The target was a DUF1033 domain-containing protein.

Target sequence: MFKIIYMKADYEPWWQFDGWQDYIVSIEEFEAEEVFENALAEKLGQFRKKFPYENIKNQKYYAFWTHEEREYCEACEDDAQIYHGIIIEKE

Starting nanobody, numbered sequentially along its chain: EVQLVESGGGLVQPGGSLTLSCAASGFTFSDYDLAWYRQAPGKKRELVAYIDTDGSSNYMKSVKGRFTISRDNAKNSVYLQMNSLRAEDTAVYYCAAYDFDIDLTYWGQGTLVTVSS

Here is the predicted structure of the unmutated complex.
Amino acid sequence: MFKIIYMKADYEPWWQFDGWQDYIVSIEEFEAEEVFENALAEKLGQFRKKFPYENIKNQKYYAFWTHEEREYCEACEDDAQIYHGIIIEKE
Amino acid sequence: EVQLVESGGGLVQPGGSLTLSCAASGFTFSDYDLAWYRQAPGKKRELVAYIDTDGSSNYMKSVKGRFTISRDNAKNSVYLQMNSLRAEDTAVYYCAAYDFDIDLTYWGQGTLVTVSS
């Protein structure tokens, strides 16, 4: 079982604060590794076209962003950077 | 060889403030992301705040606006300023240093913070 998890939050996906699952936008599941690898390559390619900044941790967590995508954080009294996170799970 | 030593914990009243400190040695401090975790009795250890090598930081939802994490690379230290403390902030607080490239985490021994009247 392979999963591609897409999330949006004001932190990179590798930090996983408690409750991070509330920020999941989609989960795609695959049984065959080859199908998973093709789907991941396509999704990463689409994100790389949209977002100029990227960071990767442990070959498992991807963060994509653009400086213009920010949301006001009332607790911070300032704008917070929004990250588009891709998480890979293999079971 | 590697050490993370927390200090600054103690008993404080609700609404009070504390500053936690964590002194690091045995590794190149500026290359590591730093974080504070906490664990209340009977609960899982949870991420409270992080600060990365570029100085970017973030916080768990319940402490945003009340807690501030900072680092001083010249002193090999990371700090947690805790304001407007509440009973639910009672926990053992742990300093952590993480190198995501090699999936390596160093942990301190913890410092107890008790918020009670």

No experiments stand behind these structures and binding outcomes; all are predictions.

## Trial 1: Position 56

The first change put arginine in place of the binder's Ser56, a CDR2 residue with no stable target contact. The variant was predicted to outperform the starting design and became the parent. Arg56 grazed target Trp65 and Tyr83, so its longer reach may have helped, although such light contacts explained little.

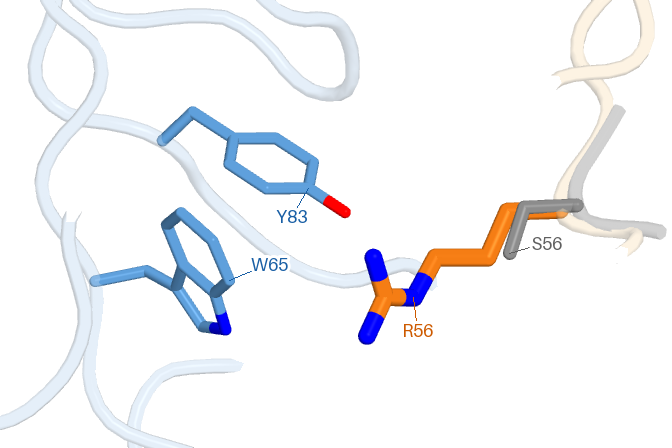
Arginine (orange) in place of Ser56 (gray), with target Trp65 and Tyr83 (blue). Only one of the repeated predictions is pictured each time, with dashes for its possible hydrogen bonds; the discussion ignores those that don't recur across predictions.

## Trial 2: Position 50

Methionine went in place of CDR2's Tyr50, which lay against target Tyr11, Trp15 and Phe17 and hydrogen-bonded to Glu12. The predicted effect was unfavorable for binding, and the parent stayed. Met50 kept Trp15 and Phe17 but lost Tyr11 and Glu12, while binder Arg56 gained a hydrogen bond to target Tyr83. A flexible thioether probably could not replace both ring and hydroxyl on this aromatic loop.

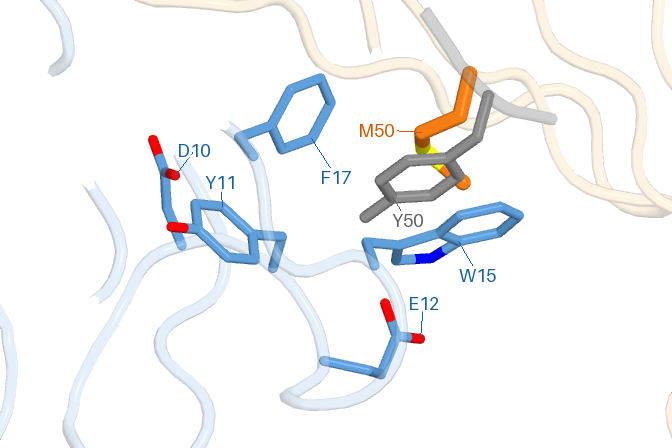
Methionine in place of Tyr50, with target Tyr11, Glu12, Trp15 and Phe17.

## Trial 3: Positions 34, 59 and 101

This trial combined phenylalanine in place of Leu34, arginine in place of Tyr59 and tyrosine in place of Asp101, one in each CDR. Leu34 had no lasting target contact, while Tyr59 brushed target Phe17 and Asp101 brushed target Asn58. The changes strongly disfavored predicted binding and were dropped. No reliable bound arrangement emerged, leaving the cause unresolved.

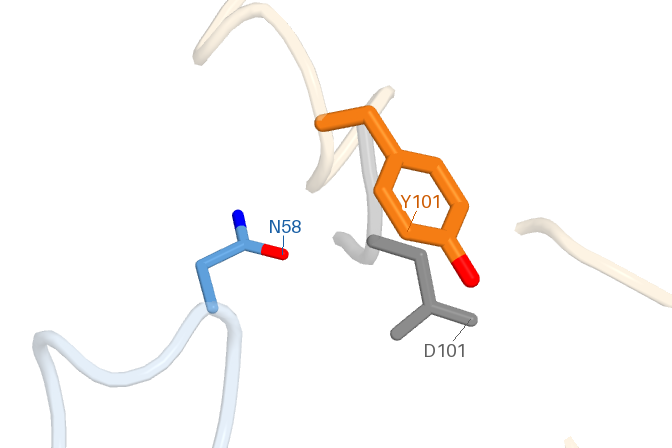
Tyrosine in place of Asp101, with target Asn58.

## Trial 4: Positions 50, 56 and 101

Next came tryptophan in place of Tyr50, isoleucine in place of Arg56 and alanine in place of Asp101. Tyr50 sat against the target's aromatic loop; the others made only glancing contacts. The parent was predicted to remain much the better binder. The variant could not be placed with confidence. Tryptophan may have been too bulky, but its effect was not isolated.

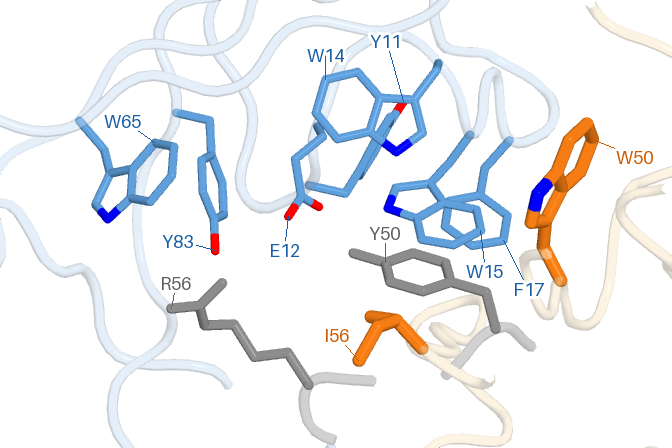
Tryptophan in place of Tyr50 and isoleucine in place of Arg56, with target Tyr11, Trp15, Phe17, Trp65 and Tyr83.

## Trial 5: Positions 98 and 104

CDR3 received isoleucine in place of Tyr98, which rested on target Trp15, and valine in place of Leu104, which had no regular target partner. The computed effect was favorable for binding, making this the parent. Ile98 still met Trp15, while binder Phe100 loosened from target Lys57. A smaller aliphatic side chain may have fitted better beside Trp15, though neither change was tested alone.

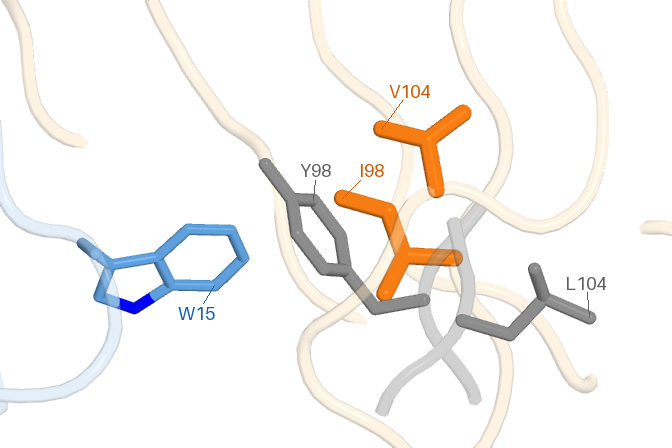
Isoleucine in place of Tyr98 and valine in place of Leu104, with target Trp15.

## Trial 6: Positions 50 and 101

Lysine went in place of Tyr50, still against target Tyr11, Trp15 and Phe17, and histidine in place of Asp101, which skimmed target Asn58. The pair heavily disfavored modelled binding and was discarded. There was no dependable complex to inspect, but burying lysine's charge among aromatic rings was plausibly costly.

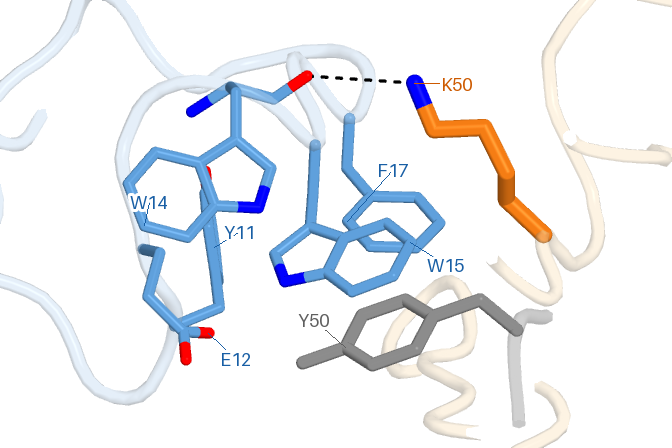
Lysine in place of Tyr50, with target Tyr11, Glu12, Trp14, Trp15 and Phe17.

## Trial 7: Positions 99, 104 and 105

The changes were asparagine in place of Asp99, leucine in place of Val104 and glutamate in place of Thr105, all CDR3 positions without persistent target contacts. The variant was expected to roughly match the parent as a binder, so the parent stayed. Binder Phe100 gained packing against target Trp14, Trp15 and Lys57, but binder Asp33 lost a salt bridge to Lys57 and Ile98 lost its packing on Trp15. These indirect effects may have cancelled out.

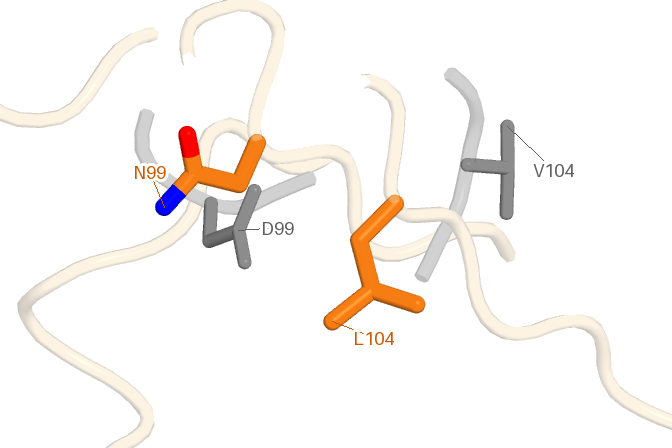
Asparagine in place of Asp99 and leucine in place of Val104, with no target residue near enough to draw.

## Trial 8: Positions 50 and 100

Isoleucine went in place of Tyr50, on the target's three aromatic rings, and aspartate in place of Phe100, then only grazing target Lys57. The predicted effect was unfavorable for binding, and neither was kept. Ile50 held only Trp15, and Asp100 brushed target Lys57 and Asn58. The binder's own Asn58 lost a hydrogen bond to target Asp10, and its Asp33 salt bridge and Ile98 packing also disappeared. The thinner interface probably explained the decline.

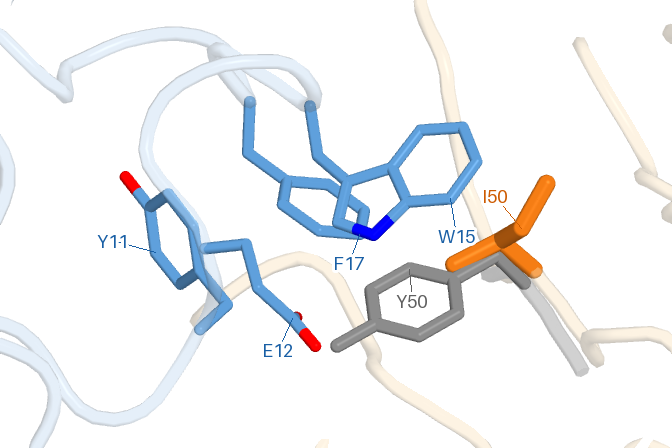
Isoleucine in place of Tyr50, with target Tyr11, Glu12, Trp15 and Phe17.

## Trial 9: Positions 50 and 101

This trial paired leucine in place of Tyr50, on the aromatic loop, with threonine in place of Asp101, beside target Asn58. Together they strongly disfavored computed binding and were set aside. Leu50 reached target Trp15 and Phe17 but not Tyr11, while Thr101 still skimmed Asn58. The salt bridge to target Lys57 and a hydrogen bond to target Asp10 were lost. Again, an aliphatic side chain seemed unable to cover the surface that tyrosine had.

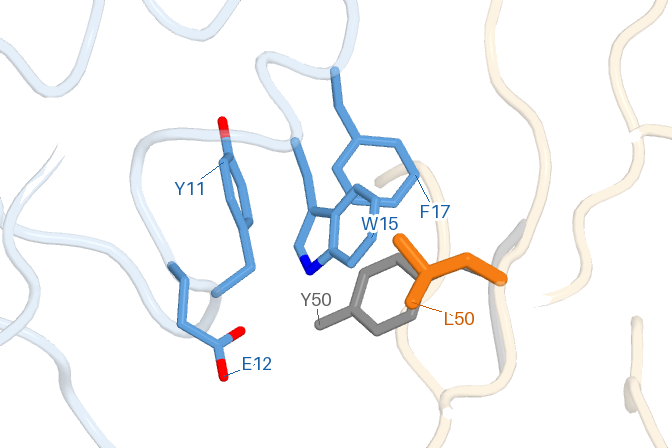
Leucine in place of Tyr50, with target Tyr11, Glu12, Trp15 and Phe17.

## Trial 10: Positions 50, 100 and 102

Arginine went in place of Tyr50, leucine in place of Phe100 and threonine in place of Ile102. Tyr50 covered the aromatic loop, Phe100 grazed target Lys57, and Ile102 nestled against target Trp14, Lys57 and Tyr61. The parent was predicted to bind far better and stayed. No trustworthy complex emerged, perhaps because two packing sites became more polar at once.

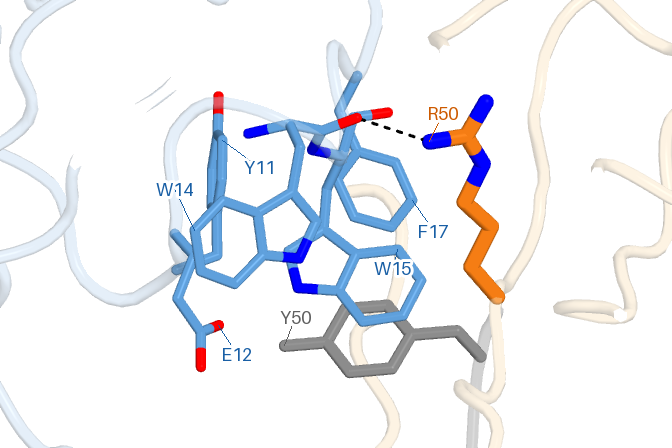
Arginine in place of Tyr50, with target Tyr11, Glu12, Trp14, Trp15 and Phe17.

## Trial 11: Positions 50, 101 and 102

Arginine in place of Tyr50 and threonine in place of Ile102 altered the same packing sites, now with proline in place of Asp101, next to target Asn58. The modelled effect was highly unfavorable for binding, and the parent stood. Placement was again uncertain even with Phe100 retained, which cast suspicion on the shared changes without clearing proline.

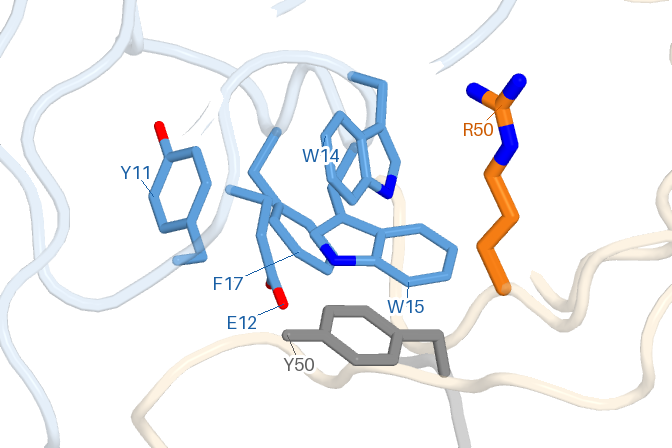
Arginine in place of Tyr50, shown with target Tyr11, Glu12, Trp14, Trp15 and Phe17.

## Trial 12: Positions 34, 99 and 104

The binder received methionine in place of Leu34, asparagine in place of Asp99 and leucine in place of Val104. None of the old residues consistently touched the target. The combination favored predicted binding and became the parent. Met34 lightly touched target Trp15, and binder Phe100 settled against target Trp14, Trp15 and Lys57, although the Asp33 salt bridge was lost. The same Phe100 packing had appeared in trial 7, suggesting that the two shared changes repositioned CDR3. This time Ile98 also stayed on Trp15, which may have tipped the balance.

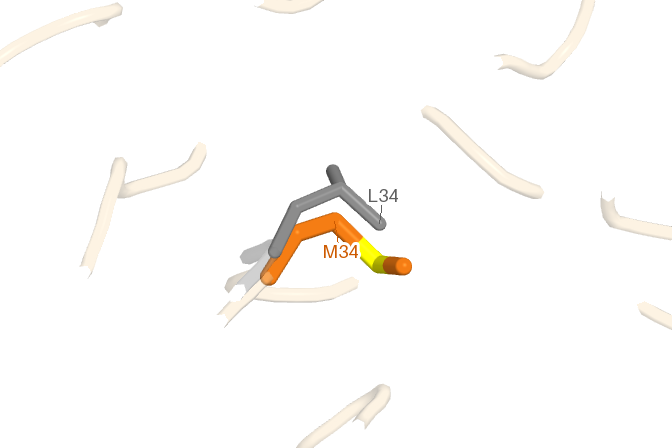
Methionine in place of Leu34, with no target residue near enough to draw.

## Trial 13: Positions 58, 98 and 100

Valine went in place of binder Asn58, tyrosine in place of Ile98 and leucine in place of Phe100. Asn58 had hydrogen-bonded to the backbone and side chain of target Asp10 and leaned on Phe17; Ile98 met target Trp15, and Phe100 met Trp14, Trp15 and Lys57. The parent was expected to be by far the better binder and was retained. The variant had no reliable placement, possibly because valine could not supply the amide's hydrogen bonds while CDR3 packing was also disturbed.

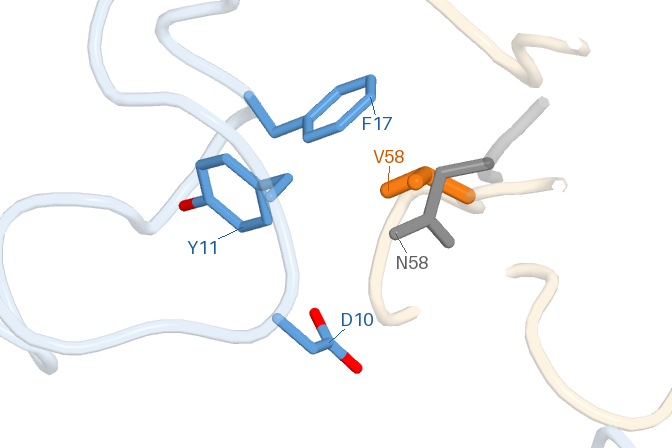
Valine in place of binder Asn58, with target Asp10, Tyr11 and Phe17.

## Trial 14: Positions 53, 56 and 103

The changes were serine in place of Thr53, serine in place of Arg56 and asparagine in place of Asp103. Thr53 had no stable target partner, Arg56 by now formed a salt bridge with target Glu12, and Asp103 brushed target Asn58. The computed effect was unfavorable for binding, so none was kept. Neither serine engaged the target, and Asn103 kept its light touch. The lost salt bridge was the likeliest cause, consistent with the preference for arginine in trial 1.

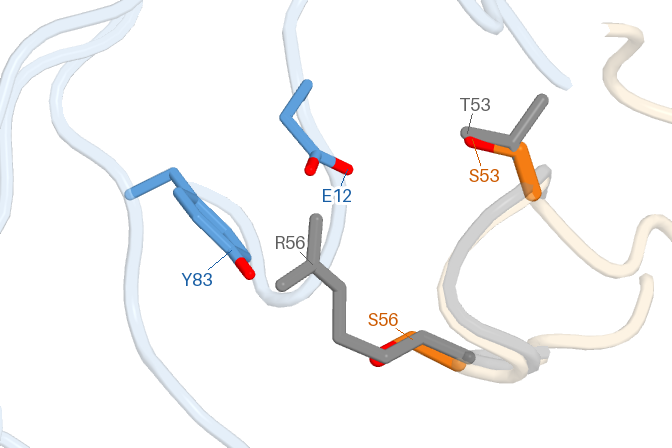
Serines in place of Arg56 and Thr53, with target Glu12 and Tyr83.

## Trial 15: Position 101

Proline went in place of Asp101, which skimmed target Ile56, Lys57 and Asn58. This single CDR3 change strongly disfavored predicted binding and was dropped. Pro101 made no lasting target contact. Losing such faint contacts hardly explained so large an effect; proline's rigid backbone may have distorted the loop, or aspartate's charge may have mattered near Lys57.

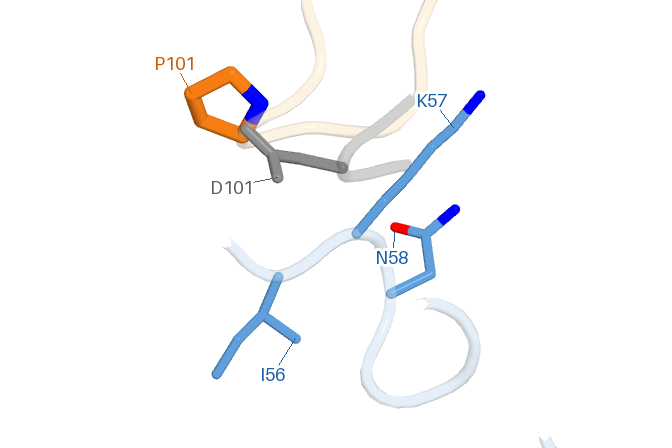
Proline in place of Asp101, with target Ile56, Lys57 and Asn58.

## Trial 16: Positions 53 and 98

Serine went in place of Thr53, which did not engage the target, and leucine in place of Ile98, which rested on target Trp15. The variant was predicted to bind about as well as the parent, which stayed. Ser53 remained unengaged and Leu98 kept the Trp15 contact, suggesting that either aliphatic isomer fitted.

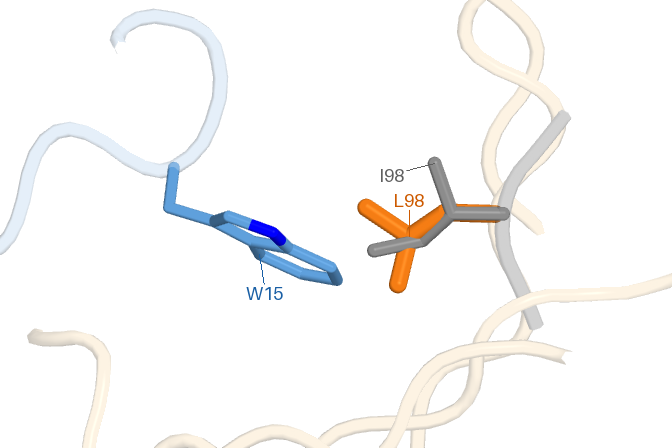
Leucine in place of Ile98, with target Trp15.

## The resulting design

The best design came from trial 12 and was predicted to bind far better than the start. It carried methionine in place of Leu34, arginine in place of Ser56, isoleucine in place of Tyr98 and asparagine in place of Asp99, with position 104 back to leucine.

Final sequence: EVQLVESGGGLVQPGGSLTLSCAASGFTFSDYDMAWYRQAPGKKRELVAYIDTDGRSNYMKSVKGRFTISRDNAKNSVYLQMNSLRAEDTAVYYCAAINFDIDLTYWGQGTLVTVSS

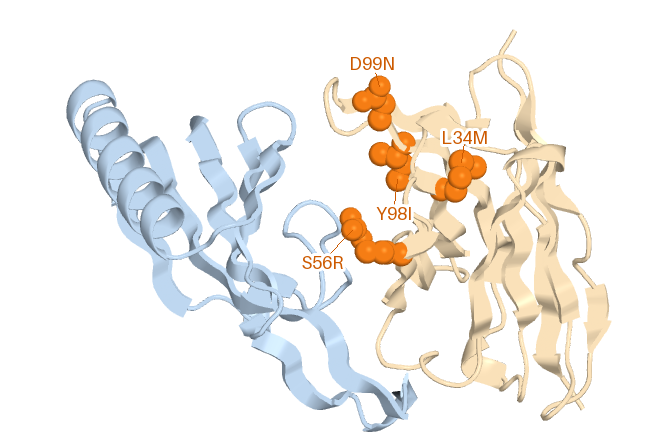
The whole final complex, with the target pale blue, the binder pale orange and side chains that differ from the start as orange spheres.

The predictions favored a binder that covered the target's aromatic loop. Tyr50 lay against target Tyr11, Trp15 and Phe17, with a hydrogen bond to Glu12, and Phe100 against target Trp14, Trp15 and Lys57. Isoleucine or leucine at 98 and framework Leu47 and Met60 added hydrophobic packing. The loop's acidic residues suited hydrogen-bond donors and positive charges: binder Asn58 and Lys64 for target Asp10, Arg56 for target Glu12, and Lys44 for target Asp18.

The predictions argued against methionine at 50, serine at 56 and proline at 101. Every variant that replaced binder Tyr50, Asn58, Phe100, Asp101 or Ile102 also fared worse, though mostly with other changes alongside, so the favored course was to keep those side chains and vary the positions around them.